# Side-chain swaps in an antibody Fv against an actinomycete pyridoxamine 5'-phosphate oxidase N-terminal domain-containing protein

Target sequence: MTGLTDDARRLAKGRNFASLTTLRADGSPTAQVMWVDCDDEHILINTEVHRLKYRHMRRDPRVAVLIIDQENPYSYAEIRGEVVEFILGPPARAHIDELSEKYFGRPYIAEQIESERVICRIRPATAPAGKTTA

Starting Fv: VH: QVQLVQSGAEVKKPGASVKVSCKASGYDFTNKYIHWVRQAPGQGLEWMGRIFPGTGGTKYAPRLQDRVTMTRDTSTSTVYMELSSLRSEDTAVYYCARLDIDLRLGSVNFRYWGQGTTVTVSS VL: DVVMTQSPLSLPVTLGQPASISCKSSQSLLYSNGDSYLNWFQQRPGQSPRRLIYKASNRDSGVPDRFSGSGSGTDFTLKISRVEAEDVGVYYCMQSLETPYTFGQGTRLEIK

Folding the sequences together gives this model.
């Protein structure tokens, strides 16, 4: 069974923003708003190789991604997981164009790219068995 | 299964317009670019432009931008390419193709193509 | 736009013999990771194009091993080690480093 639920897939494919939480060198969390996507089994985050979030994920791959439905804030998905792959080159460049179309209605402006685009593939963790509300 | 099915052959006079349709099925129509490419008799492939069906956003080849319009209808999962002020040089087979990002291979690919639509421009 | 130039444009080949097609780009297709983003497509008569080779030298799924690609930067070659009847068609190189993606003029392969 994959860890990516149907709700998480639906929200990641929609025009919804994600909060990406990464770990700094001292283990403290930091979060930033990101565009988000998914494939069949992974959450996809596209960023640049000079960004601190990329460096955080390279050092410690543990992340949390919270996706909130833009139309209904009570509909959301939390994906705790690890980055298992970084994809560079034309696939990452093509992917940010698709994301820019989804969120901004046009291809990504090339002049705004400051370093290589990279896709971070995030594998969802398996939820603990038997977890209930308090 | 992903499928792109195009409208049938067209015969047009110079100066007319043609509108070719490409109906998509088997995937989420709104989240992949559809490109249009044509092939004149005995010639290579010429990229005409692309559309993102989710937004309707387009980019056209500079050589054609004054004459080409791409649109979509999300309710029917169909993209359209319209070429105006037709000339005999516009006689070609017109293809729609979906651009895929193949993460496993680290590549981009025109993986799925329509069957092609022959447009003949003659007096 | 990146201009792709193929040679020859017409390639008659005796069945069972090798064939070779050249493609040159107007600018380097080499990416900083060492990959060159050059693809080869095959278009059989009456069919839509299909990809044979990606990143200059990698065969796509289901492509026979008689097809091989080589080259880097601006100069690329597609080779068919032993031409078969089913190989008749037009072959295109395509650069995928930057948009718009652009094709060569095509090489028509025919059995003689």

In the starting model, heavy Y33, F52, T55 and I101 gathered around a helical stretch of the target bearing A94, D97, E98 and E101. Heavy L103 reached the target's strand residues L44 and I87, while CDR-L1 met target G89, P90 and E116. Numbering runs sequentially along each chain.

All structures and binding outcomes here came from computation, and none was measured. Each variant was built on and compared with the best design so far, called the reference.

## 1. Heavy G57->S

Heavy G57, in CDR-H2, only grazed target E101. The variant scored far above the starting design and became the reference. Serine hydrogen-bonded to target E101 and the backbone of G105, and heavy L103 gained contact with target D39. The likely benefit was a small hydroxyl donor placed within reach of the glutamate.

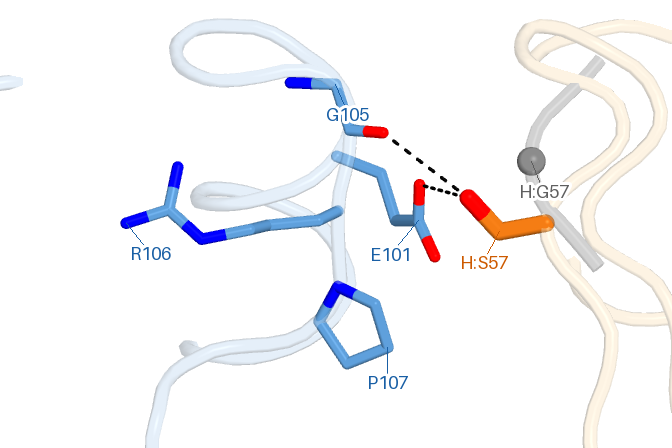
Heavy G57->S with target E101, G105, R106 and P107, showing the old residue in gray, the new in orange and the target in blue. Only one of the repeated predictions is pictured each time, with dashes for its possible hydrogen bonds; the text counts only contacts that most of the models share.

## 2. Heavy T55->S

Nearby, heavy T55 hydrogen-bonded to target E101 and rested against E101 and G105. The swap gave a better predicted binder and was carried forward. Serine kept the hydrogen bond and the G105 contact. Light Y31 gained a bond to the target's G89 backbone, while heavy S57 lost its bond to target G105 and heavy L103 its contact with target R121. Removing the methyl group may have let the interface settle differently, though these mixed changes gave no clear explanation.

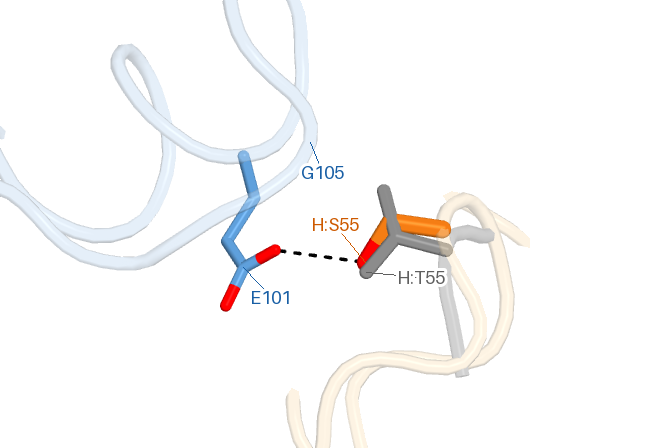
Heavy T55->S beside target E101 and G105.

## 3. Heavy N31->R

Heavy N31, in CDR-H1, made marginal contact with target E98. This variant scored about level with the reference and was not adopted. Arginine lay along target K13 and hydrogen-bonded to its backbone, but also approached the positive charge of target K102. Repulsion may have offset the added contact.

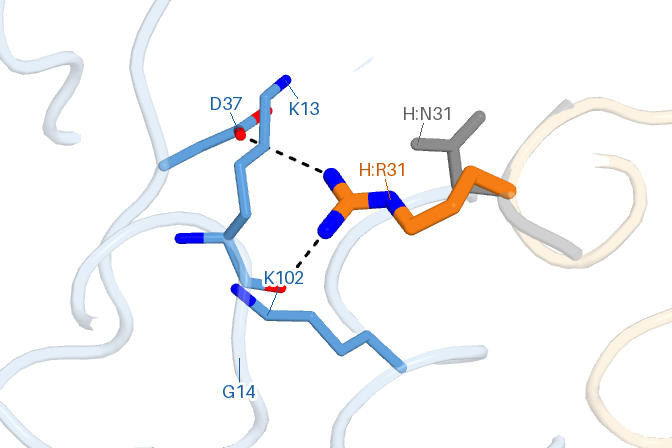
Heavy N31->R with target K13, G14, D37 and K102.

## 4. Light Y31->D

Light Y31, in CDR-L1, covered target loop residues L88 and G89 and hydrogen-bonded to the G89 backbone and E116. The variant underperformed in silico, so tyrosine stayed. Aspartate made none of those contacts and put a negative charge near target E116. Both the lost contacts and the repulsion probably contributed.

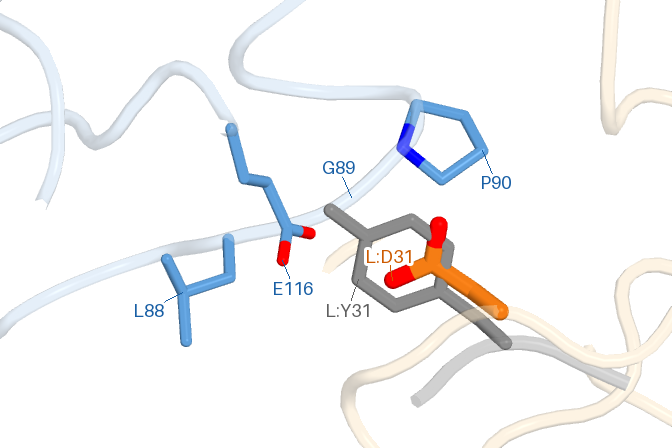
Light Y31->D with target L88, G89, P90 and E116.

## 5. Light L97->Y

Light L97, in CDR-L3, just brushed target P90. Predicted binding was essentially unchanged, and the reference stood. Tyrosine also made only glancing contact with P90. Elsewhere, heavy L103 met target R121, and light Y31 gained contact with target P90 but lost its bond to the G89 backbone, changes that may have balanced out.

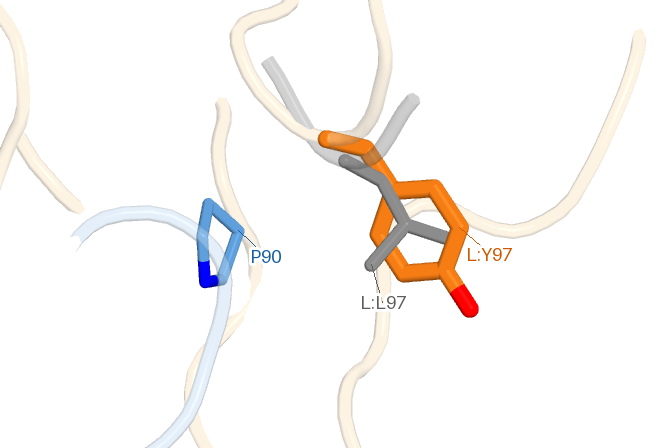
Light L97->Y beside target P90.

## 6. Heavy F52->H

Heavy F52, in CDR-H2, lay across target E98 and E101. The variant scored below the reference and was set aside. Histidine retained contact with E101 but not E98. The larger, nonpolar phenyl ring probably covered the aliphatic portions of these glutamates more fully.

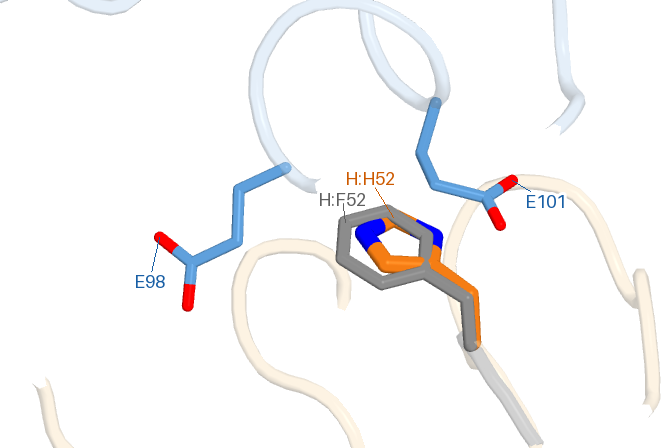
Heavy F52->H with target E98 and E101.

## 7. Heavy L99->Y

Heavy L99, in CDR-H3, scarcely reached target E98. The swap produced a poorer predicted binder and was dropped. Tyrosine nevertheless pressed against target A94, and heavy V108 gained contact with target P91. These added contacts did not explain the decline, although the ring may have been awkward to accommodate at the base of the loop.

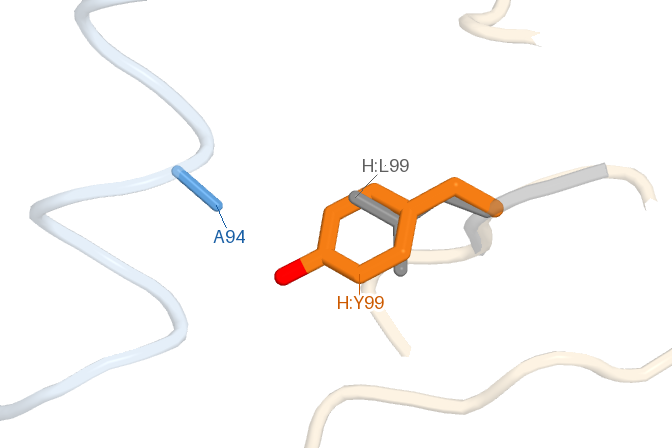
Heavy L99->Y next to target A94.

## 8. Heavy L103->D

Heavy L103, in CDR-H3, sat against target L44 and I87. The variant scored far below the reference, and leucine was retained. Aspartate found no stable partner, the Fv shifted on the target, and light S32 lost its hydrogen bond to target E116. A carboxylate is poorly suited to a hydrophobic patch, and the shift suggested that leucine had helped anchor the Fv.

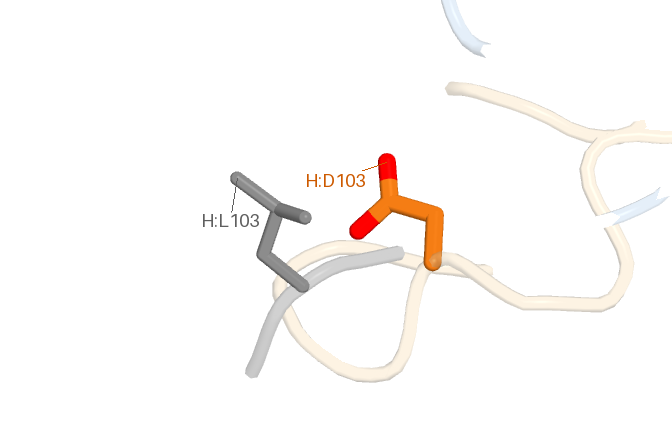
Heavy L103->D, with the earlier binder superimposed on the variant's pose and no target residue near enough to draw.

## 9. Heavy S57->G

Heavy S57 hydrogen-bonded to target E101, and this swap restored the starting residue. The variant underperformed the reference in silico, so serine remained. Glycine made no persistent target contact. The result agreed with variant 1 and supported a role for the serine hydroxyl even without its earlier bond to target G105.

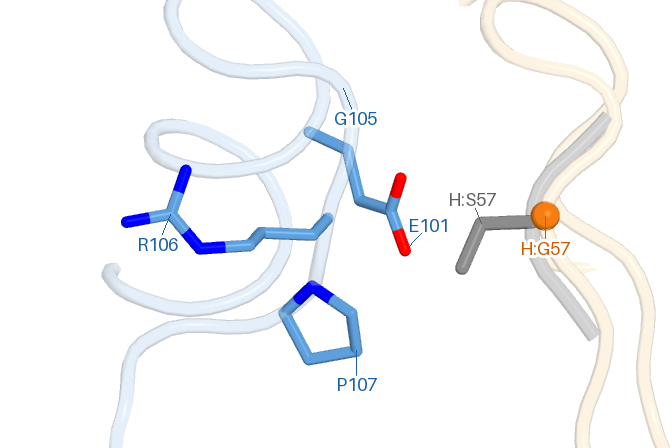
Heavy S57->G with target E101, G105, R106 and P107.

## 10. Heavy Y33->R

Heavy Y33, in CDR-H1, lay against target D97, E98 and E101 and hydrogen-bonded to E101. The variant was a far poorer predicted binder and was discarded. It could not be placed reliably on the target, so no new contacts could be assigned. Positive charge might seem suited to this acidic surface, but it apparently could not replace the shape and hydroxyl of tyrosine.

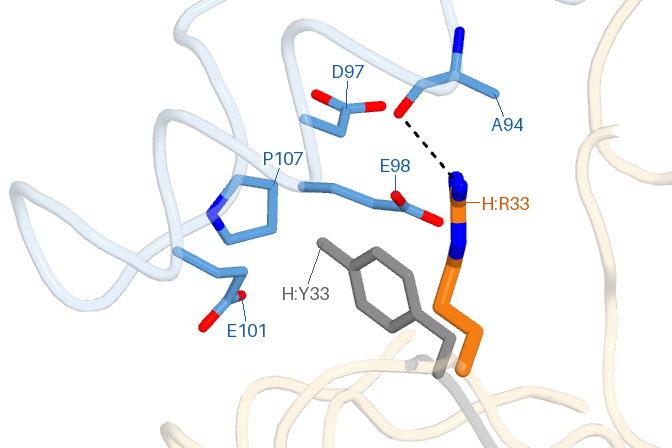
Heavy Y33->R with target A94, D97, E98, E101 and P107.

## 11. Light S32->V

Light S32, in CDR-L1, hydrogen-bonded to target E116. The variant scored on a par with the reference, which was kept. Valine lacks a hydroxyl and only skimmed E116, suggesting that the serine's bond contributed little.

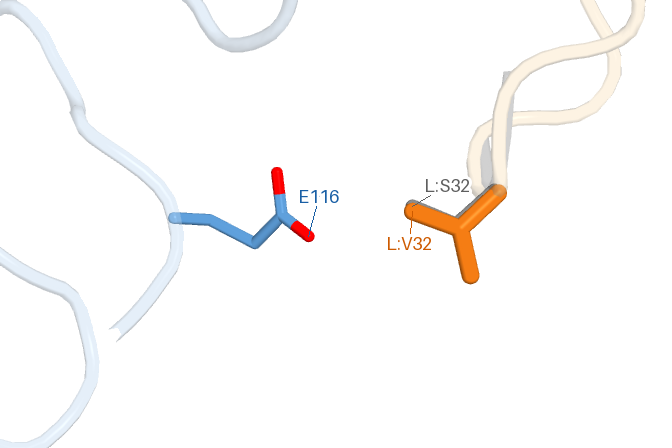
Light S32->V beside target E116.

## 12. Heavy S55->D and S107->D, light Y31->P and Y101->D

Heavy S55 bonded to target E101 and touched G105, while light Y31 engaged target L88, G89 and E116. Heavy S107 in CDR-H3 and light Y101 in CDR-L3 lightly touched target P91 and A94, respectively. Together the swaps scored far below the reference, and none was kept.

The modelled placement was too uncertain for contacts to be read. An aspartate facing target E101 and the loss of the light Y31 ring were plausible liabilities, but no single swap could be blamed.

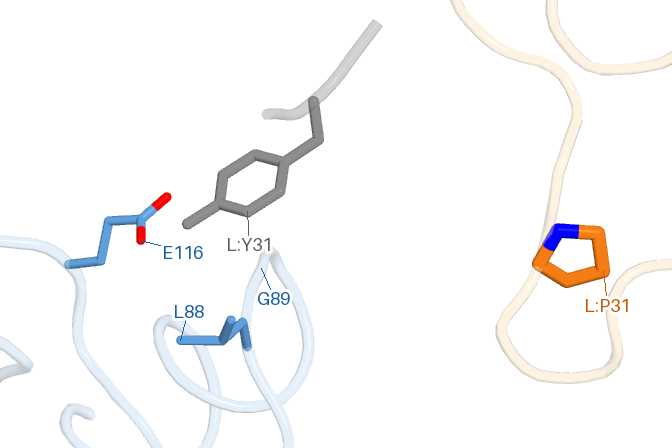
Light Y31->P with target L88, G89 and E116, shown with the variant overlaid on the reference pose.

## 13. Heavy N31->R and N109->S, light L97->Y and T99->D

Heavy N31 and light L97 made faint contact with target E98 and P90, respectively. Heavy N109 in CDR-H3 and light T99 in CDR-L3 had no consistent target partner. The combination outperformed the reference in silico and replaced it.

Heavy R31 formed a salt bridge with target D37 and lay against K13 despite their like charges. Light Y97 settled onto target P90, while heavy S109 and light D99 still lacked lasting contacts. Heavy L103 gained target I119 and heavy V108 gained target P90 and P91, whereas light S32 lost its bond to target E116. Broader nonpolar contact may have helped. Heavy N31->R and light L97->Y had each made little difference alone, so the gain could be assigned only to the set.

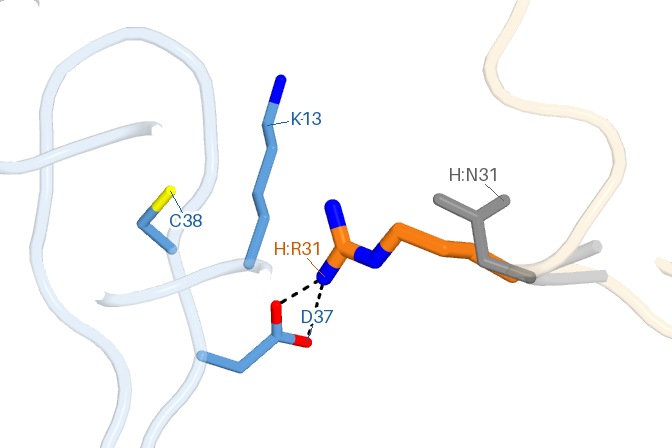
Heavy N31->R with target K13, D37 and C38.

## 14. Heavy S57->L

In the new reference, heavy S57 still hydrogen-bonded to target E101. The leucine variant was a poorer predicted binder and was not retained. Leucine leaned on target R106 instead, and heavy R31 left target K13 and D37 for K102. As with glycine, the missing hydroxyl was a likely cause, possibly compounded here by the lost salt bridge.

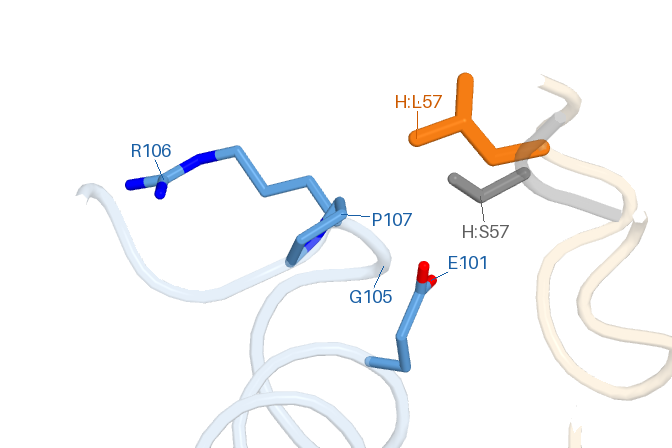
Heavy S57->L with target E101, G105, R106 and P107.

## The final design and what the target favored

Variant 13 was the best design overall and scored far above the start, with a confidently predicted interface. It carried heavy N31->R, T55->S, G57->S and N109->S, plus light L97->Y and T99->D.

Final Fv: VH: QVQLVQSGAEVKKPGASVKVSCKASGYDFTRKYIHWVRQAPGQGLEWMGRIFPGSGSTKYAPRLQDRVTMTRDTSTSTVYMELSSLRSEDTAVYYCARLDIDLRLGSVSFRYWGQGTTVTVSS VL: DVVMTQSPLSLPVTLGQPASISCKSSQSLLYSNGDSYLNWFQQRPGQSPRRLIYKASNRDSGVPDRFSGSGSGTDFTLKISRVEAEDVGVYYCMQSYEDPYTFGQGTRLEIK

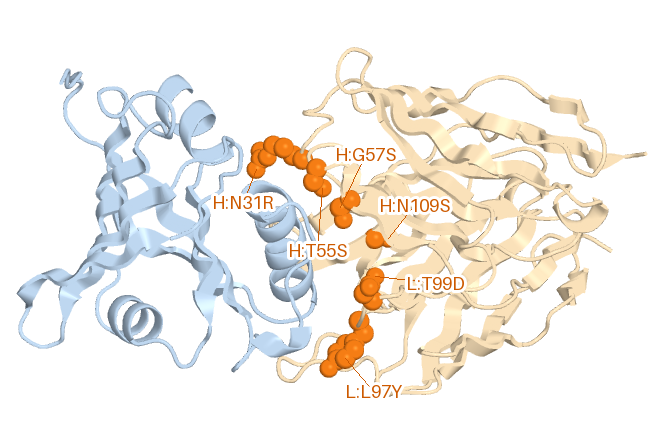
The final complex, with the target in pale blue, the binder in pale orange and side chains that differ from the start as orange spheres.

The predictions favored neutral hydrogen-bond donors and aromatic rings against the target's acidic helix: serines at heavy 55 and 57 bonding to E101, with heavy Y33 and F52 covering E98 and E101. They also favored hydrophobic heavy L103 on the target's L44, I87 and I119 patch, and light Y31 bridging target L88 to P90 and E116. Heavy I101 and V108 and light Y37 added packing around target P90 to H95, but were never varied.

Heavy 31, light 32 and light 97 tolerated the single swaps tried. The predictions disfavored arginine at heavy 33, aspartate at heavy 103 or light 31, histidine at heavy 52, a bulky tyrosine at heavy 99, and loss of the hydroxyl at heavy 57.